# Reading an antibody interface with a ComEA family DNA-binding protein

The target, a ComEA family DNA-binding protein from Moraxellaceae: MPAQAQVCTPTLTPEQAFLAVTNLTGTNGGSTKSSANDLANLPKVININTASEAELTQLDGIGAKKAQQIILYRQMIAPFATADDLANVKGIGKATVDKNRHRITTQ

The starting binder, an antibody Fv: VH: QVQLVQSGAEVKKPGASVKVSCKGSGYVFFLNSIHWVRQAPGQRLEWIGEIDSFDSETKYNQKFKGRVTLTVDISASTAYMELSSLRSEDTAVYYCARDEPLGHGIGGIWGQGTLVTVSS VL: DVVMTQSPLSLPVTPGEPASISCRSSQSLLYSDDDTYLNWYLQKPGQSPQLLIYGVSDRASGVPDRFSGSGSGTDFTLKISRVEAEDVGVYYCMQSSFTPTTFGQGTKVEIK

A model of the two together, with the target as the first chain:
Amino acid sequence: MPAQAQVCTPTLTPEQAFLAVTNLTGTNGGSTKSSANDLANLPKVININTASEAELTQLDGIGAKKAQQIILYRQMIAPFATADDLANVKGIGKATVDKNRHRITTQ
Amino acid sequence: QVQLVQSGAEVKKPGASVKVSCKGSGYVFFLNSIHWVRQAPGQRLEWIGEIDSFDSETKYNQKFKGRVTLTVDISASTAYMELSSLRSEDTAVYYCARDEPLGHGIGGIWGQGTLVTVSS
Amino acid sequence: DVVMTQSPLSLPVTPGEPASISCRSSQSLLYSDDDTYLNWYLQKPGQSPQLLIYGVSDRASGVPDRFSGSGSGTDFTLKISRVEAEDVGVYYCMQSSFTPTTFGQGTKVEIK
């Protein structure tokens, strides 16, 4: 698999994208145990380029759907260069980014 | 190049239905929503509804209650708007538009418009 | 439904002069996520609408800096610091803070 070029290209079909995201993010079952511990360990800095769906939902205003869309965006479009780039995801606005800025990293 | 290309003009009689297509290209179709907006002659823009291409979740303007259906075919990167029980007041140009940038509702990418004429 | 009211509805301008368009909403557009979803569009004759301003004050890609948006709550303004001949058309404000999304009546800008 040619690594980054195919994942970042907008030419993937929706079906290929769903399969790619499922394979790249692993099974959601593999990260369920760490979610409870992460909630208990505030303040945590969440890396929006690597965080699991469960970790992303800890962000203020981010539910399961938005978390999935964050993962799809970073895998299929581009990794986030800054916290502000999170607002490129459907349903995430400037105020939501600002509320979470202190606990977001891209590195 | 990001584009939305709509199906051609339609002439319909009252009581009929019309289905307008909107094909997206140049972007990952299911990461955005498609909005539908119409403009009757001399009138303001009027929002019909929105469909989230990710999961087909819809929001409708209650004014069109029961007459409009929005759908998507993800594999074809195409959204559809079907409007039933047409009336002469439904004569308008119908637009599709993408919700870019940054989740601020209707964005900067619009289809070219589809004229639907309803006359007896 | 949130009613959007534009003023003026017709705005004859001389090229090179400033222009200002007002948009009022029937209720505050500040949404529960603390964002305000107010956009401005220009529809040139025979064309689809084009986005000028989103989120009250942010210019869309490729929009000249002579266009600026401002406002909060229920009162919003689009300003064109120096009108050019290419700026003619109908300007609309739009809110999407609340469903249904609603547009103002439009402001027709034309050359005197």

All structures and binding outcomes here come from computation, not measurement. Binder residues are marked HC (heavy chain) or LC (light chain), and unmarked residues belong to the target. Numbering runs sequentially along each chain and follows no antibody scheme.

The site combines a hydrophobic patch around L72, M76 and I77 with a lysine-rich surface spanning K65 and the stretch from A87 to K99. At the start, CDR-H1 covers the patch, and acidic HC residues pair with K65 and K90. CDR-H3 lies against A87 and N88, while CDR-L1 reaches G93, A95 and K99.

Each variant is made from, and compared with, the baseline: the best design so far.

## 1. HC Y27E/L31D

In CDR-H1, HC Y27 grazes P10, and HC L31 rests against L72 and I77. With both made acidic, computed binding goes down sharply.

The variant has no reliable bound structure to inspect. A charge on the hydrophobic patch is a plausible cost, though the mutations cannot be judged separately.

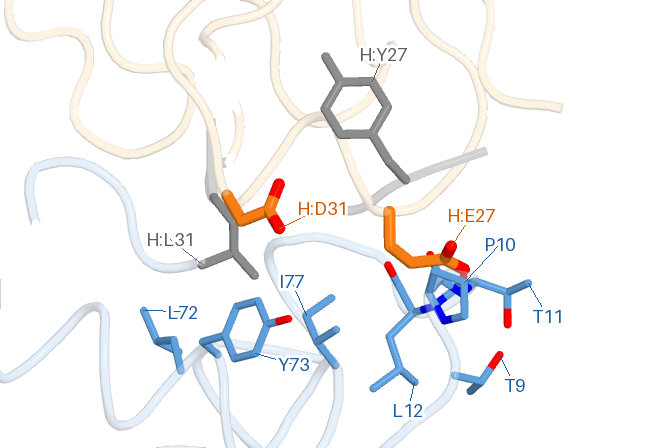
HC Y27E/L31D is overlaid on the baseline pose near P10, L72 and I77, with old side chains gray, new ones orange and target residues blue. Each close-up shows one of several predicted models, with close polar atoms joined by dashes; the text follows the consensus of the predictions, so the two can differ.

## 2. HC L102G

HC L102, in CDR-H3, lies against A87 and N88. Removing its side chain is expected to help, and this variant becomes the baseline.

HC G102 forms backbone-to-backbone hydrogen bonds with A87 and V89, and HC P101 settles against N88. The leucine probably holds the two main chains apart.

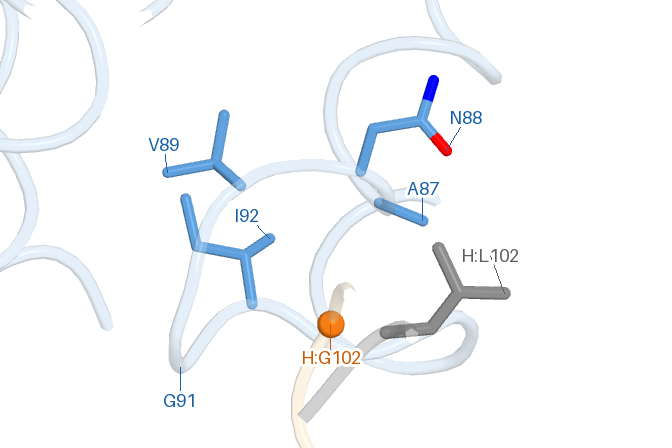
HC L102G is shown with A87, N88 and V89.

## 3. HC S33N/G102T

HC S33, in CDR-H1, hydrogen bonds to K90, while HC G102 bonds to the backbone of A87 and V89. The variant underperforms badly in silico.

No dependable pose emerges. Both replacements add bulk and may crowd these close polar contacts, but either could be responsible.

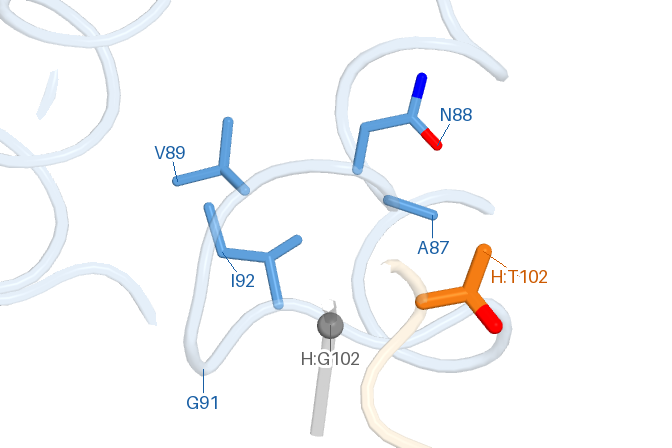
HC G102T appears beside A87, N88, V89 and G91.

## 4. HC L31F

HC L31 contacts L72 and I77. Computed binding goes down with phenylalanine in its place.

The ring keeps those partners and adds Y73 and M76, so the contacts alone do not explain the loss. Touching more of a patch need not mean fitting it better.

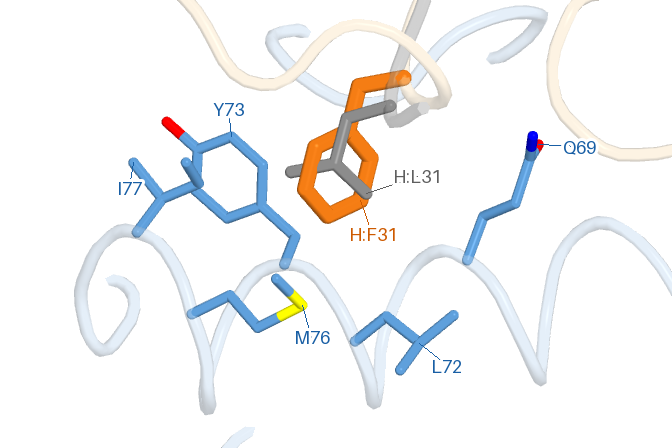
HC L31F is shown with L72, Y73, M76 and I77.

## 5. LC D33Y

LC D33, in CDR-L1, only brushes A95, T96 and K99. Tyrosine here is expected to hurt.

The ring makes little contact with A95 and K99, and neighboring LC D34 loses its salt bridge to K99. The mutation seems to give up favorable charge without gaining useful packing.

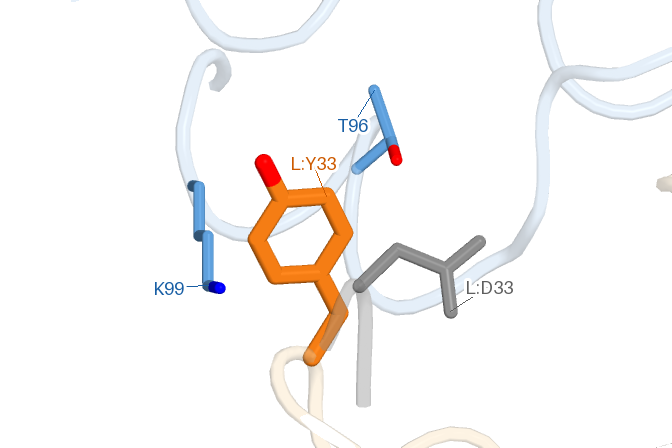
LC D33Y is drawn with T96 and K99.

## 6. HC N32Y/LC D34G

HC N32, in CDR-H1, has marginal contact with K90, and LC D34 forms a salt bridge with K99. The pair outperforms the baseline in silico, and both mutations are carried forward.

HC Y32 still only grazes K90, while LC G34 gives up the bridge and skims A95. These contacts do not account for the gain, and neither mutation can be credited alone.

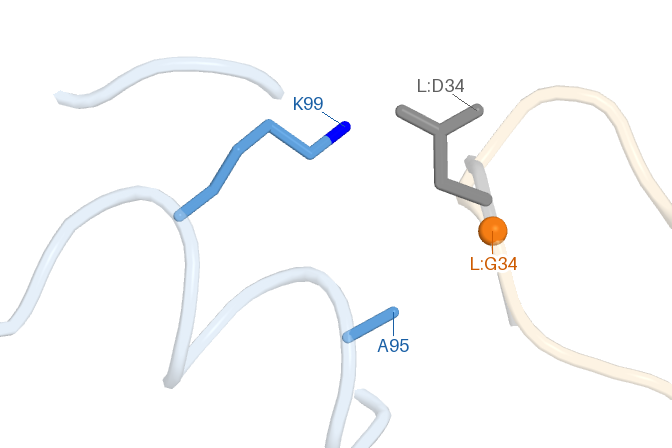
LC D34G is drawn with A95 and K99.

## 7. HC G26Y

HC G26, in CDR-H1, has no lasting contact with the target. Computed binding is essentially unchanged by tyrosine, so the baseline keeps glycine.

HC Y26 finds no steady partner either, although HC L31 picks up Y73. The position appears to lie outside the working interface.

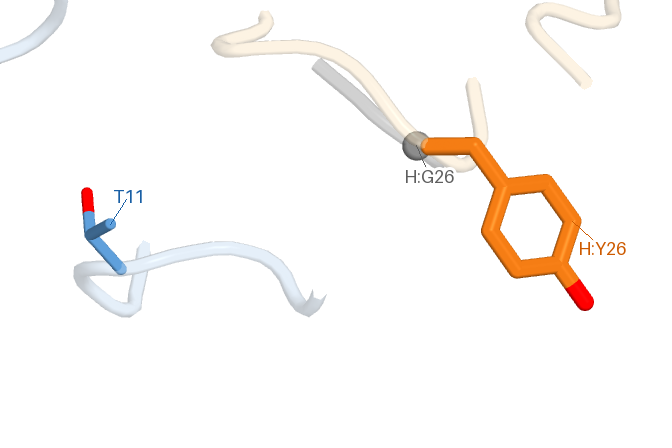
HC G26Y is shown with T11.

## 8. HC Y27R/D52M

HC Y27 has no steady partner in this baseline, whereas HC D52, in CDR-H2, forms salt bridges with K65 and K90. These mutations are expected to hurt severely.

HC R27 hydrogen bonds to the backbone of P10 and L12, and HC M52 lies against K90, which now pairs with HC E50 and HC D99. The likely cost is the loss of an acid placed between the lysines, though the arginine may contribute.

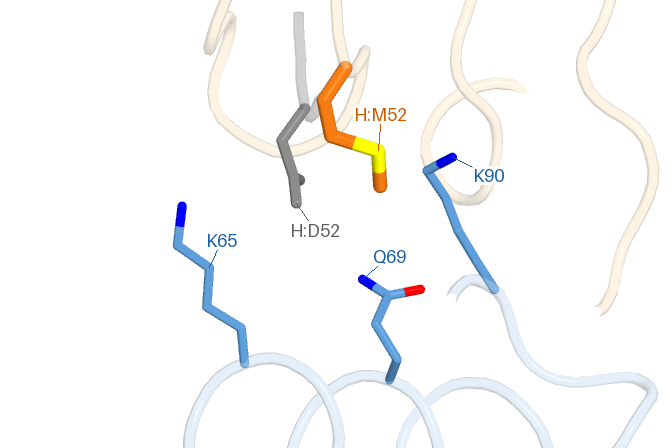
HC D52M appears with K65, Q69 and K90.

## 9. HC Y27W/D52L

The same positions change: HC Y27, without a stable contact, and HC D52, paired with K65 and K90. The variant underperforms in silico.

HC W27 stays disengaged, HC L52 leans on K90, and HC E50 and HC D99 again bridge to that lysine. Together with variant 8, this suggests that neither hydrophobic packing nor nearby acids make up for HC D52.

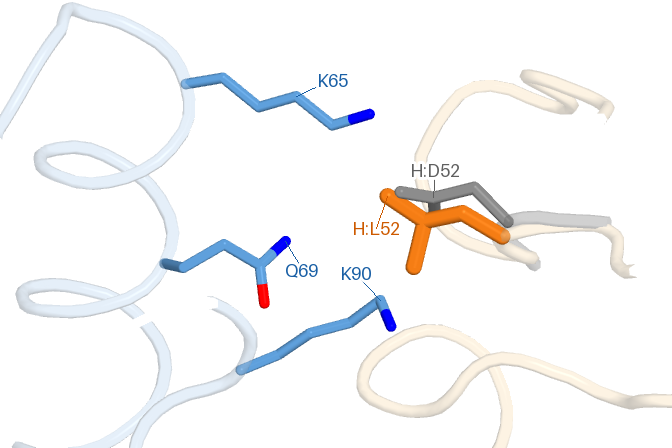
HC D52L is shown with K65, Q69 and K90, with the baseline binder overlaid on the new pose.

## 10. HC F30I/G102P

HC F30, in CDR-H1, contacts A17, L72 and M76, and HC G102 bonds to the backbone of A87. Computed binding goes up, making this the new baseline.

The pose shifts. HC I30 sits against P14 and L72, HC P102 meets A87 and K94, and HC L31 gains Y73. HC G103 now forms backbone hydrogen bonds with G91 and I92. Proline may stiffen CDR-H3 in a shape that suits this target loop, but its effect cannot be separated from the isoleucine's.

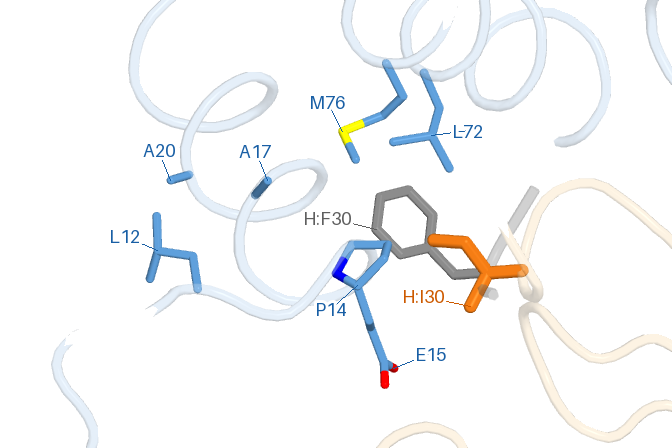
HC F30I is drawn with P14, A17, L72 and M76.

## 11. HC G103R

HC G103 pairs its backbone with those of G91 and I92. Arginine at this position is expected to hurt.

HC R103 loses those bonds and makes no lasting contact. Glycine probably permits a closeness or backbone shape that arginine does not, and positive charge is a poor match for the surrounding lysines.

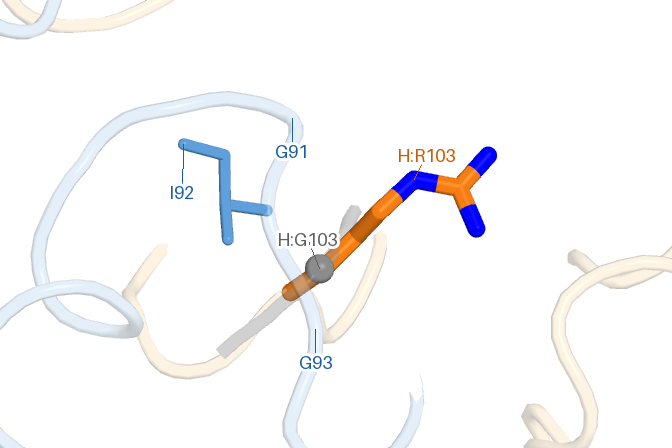
HC G103R appears with G91, I92 and G93.

## 12. HC E57W/LC G34V

HC E57, in CDR-H2, forms a salt bridge with K65, and LC G34 skims A95. Computed binding goes down steeply.

HC W57 only brushes K65, as LC V34 does A95. Contacts also rearrange: HC P102 trades K94 for N88 and K90, HC P101 leaves N88, and HC G103 loses G91. The missing charge pair and the disturbed CDR-H3 may both matter.

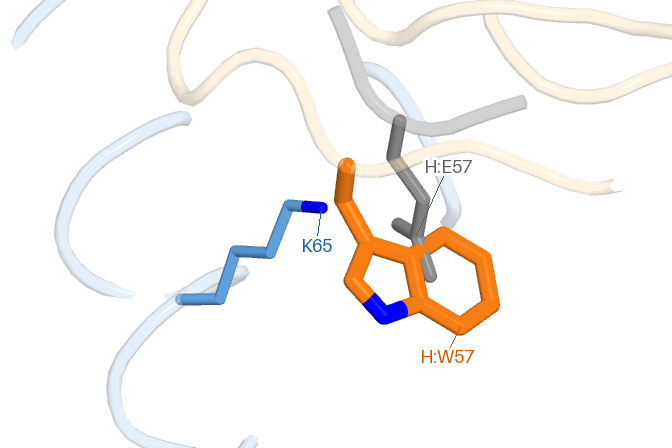
HC E57W is shown with K65.

## 13. HC I30A/L31I

HC I30 contacts P14 and L72, while HC L31 covers L72, Y73 and I77. In silico, this combination underperforms the baseline.

HC I31 keeps the leucine's partners, but HC A30 hardly reaches L72. Alanine is probably too short to fill its place, although the changed branching next door could also cost something.

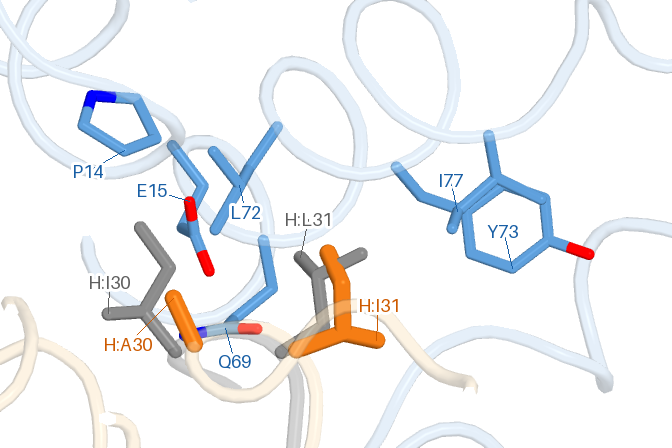
HC I30A/L31I is drawn with P14, L72, Y73 and I77.

## 14. HC L31H/G103K

HC L31 rests on L72, Y73 and I77, and HC G103 bonds to G91 and I92. The double mutation is expected to hurt greatly.

HC H31 keeps its neighbors, adds V89 and hydrogen bonds to the K90 backbone, while CDR-H1 gains contact with E15. However, HC K103 disengages and HC P102 loses K94. As in variant 11, a long, positive side chain seems to undo the backbone pairing, and the polar histidine may add to the penalty.

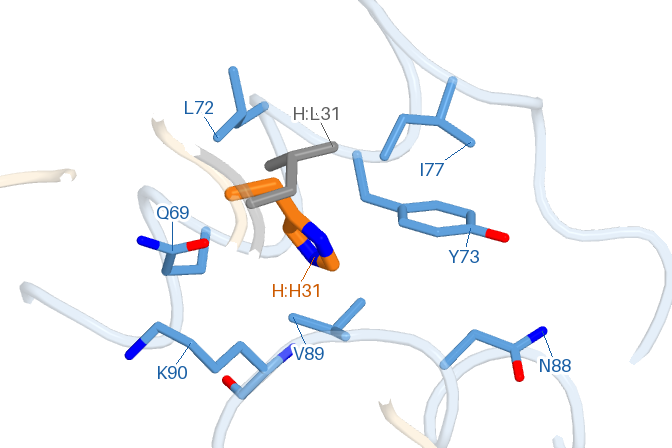
HC L31H appears with L72, Y73, I77, V89 and K90.

## 15. HC S33K/LC D33S

HC S33 hydrogen bonds to K90, and LC D33 lightly touches A95, T96 and K99. With these replacements, computed binding goes down.

HC K33 lies against K90 without the serine's bond. New backbone hydrogen bonds join LC S33 to K99 and HC I30 to K90, but CDR-H3 loses its hold on G91, I92 and K94. Setting lysine against lysine is probably unfavorable, as may be removing an acid near K99.

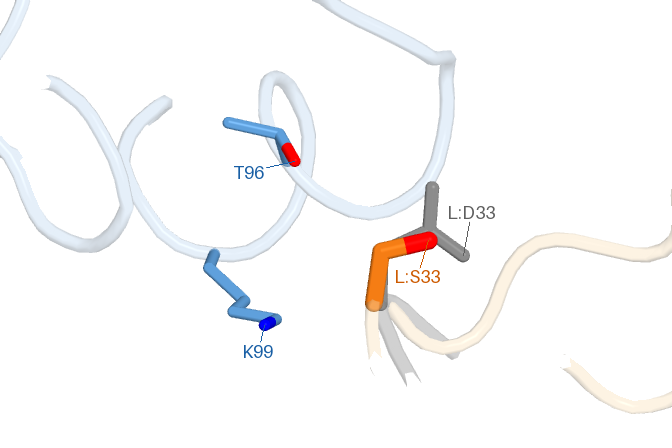
LC D33S is shown with T96 and K99.

## 16. HC L31F/P102F

HC L31 contacts L72, Y73 and I77, and HC P102 sits against A87 and K94. This variant underperforms in silico by a wide margin.

HC F31 adds M76 as HC V28 loses it. HC F102 keeps only A87, and the HC G103 backbone bonds disappear. HC L31F is already unfavorable alone in variant 4, and the second ring likely pushes CDR-H3 off the target loop.

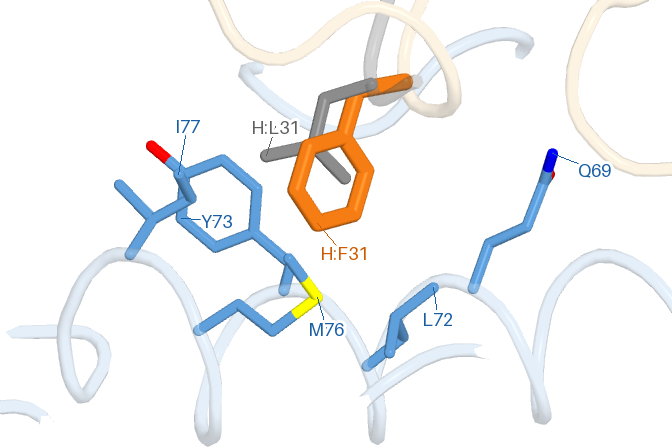
HC L31F is drawn among Q69, L72, Y73, M76 and I77.

## 17. HC S33I/LC G34D

HC S33 hydrogen bonds to K90, and LC G34, which reverts here to its starting aspartate, grazes A95. Together the mutations are expected to hurt.

LC D34 regains the K99 salt bridge, while HC I33 touches K90 without a hydrogen bond. Some contacts form elsewhere with K90 and E15, but CDR-H3 loses contacts with N88, G91 and K94. The restored bridge apparently cannot offset these losses.

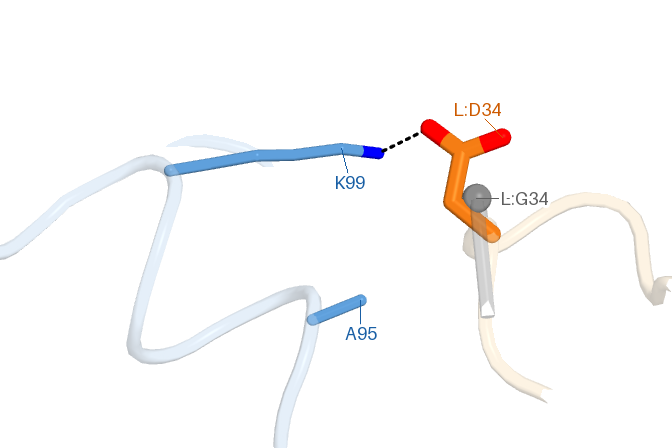
LC G34D appears with A95 and K99.

## What this target wants from a binder

The best design is variant 10, whose computed binding is far better than the start's. It carries HC F30I/N32Y/L102P and LC D34G.

Its sequence: VH: QVQLVQSGAEVKKPGASVKVSCKGSGYVFILYSIHWVRQAPGQRLEWIGEIDSFDSETKYNQKFKGRVTLTVDISASTAYMELSSLRSEDTAVYYCARDEPPGHGIGGIWGQGTLVTVSS VL: DVVMTQSPLSLPVTPGEPASISCRSSQSLLYSDGDTYLNWYLQKPGQSPQLLIYGVSDRASGVPDRFSGSGSGTDFTLKISRVEAEDVGVYYCMQSSFTPTTFGQGTKVEIK

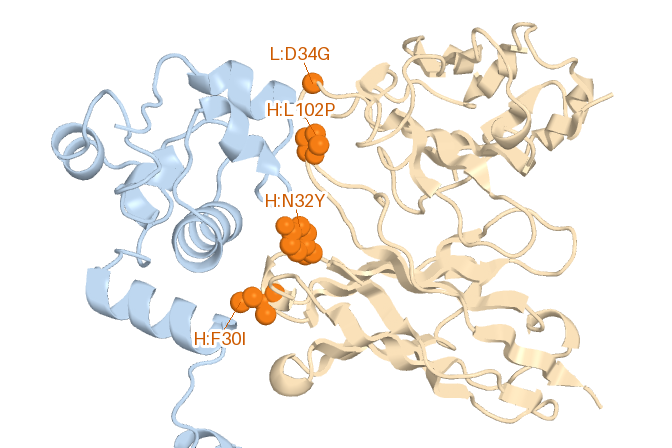
The final complex shows the target in pale blue and the binder in pale orange, with side chains that differ from the start as orange spheres.

On the hydrophobic patch, the predictions favor medium-sized aliphatic side chains: HC V28 on M76 and I77, HC I30 on P14 and L72, and HC L31 on L72, Y73 and I77. Nearby, aromatic HC F54 meets F18.

Around the lysines, they favor acids and a small polar residue. HC D52, HC D55 and HC E57 pair with K65, HC D52 and HC S33 hold K90, and LC D58 pairs with K94. LC D35 bonds to the backbone of K94 and A95, whereas a salt bridge to K99 appears dispensable.

Along the A87 to K94 stretch, they favor a compact CDR-H3, with HC P101 and HC P102 packing closely and HC G103 pairing backbone to backbone.

The predictions disfavor phenylalanine in place of HC L31, bulk in place of HC P102, and long, positive side chains in place of HC G103. Less certainly, since the evidence comes from paired mutations, they also argue against shortening HC I30, making HC L31 polar or charged, enlarging HC S33, or trading the acids facing K65 for hydrophobic residues.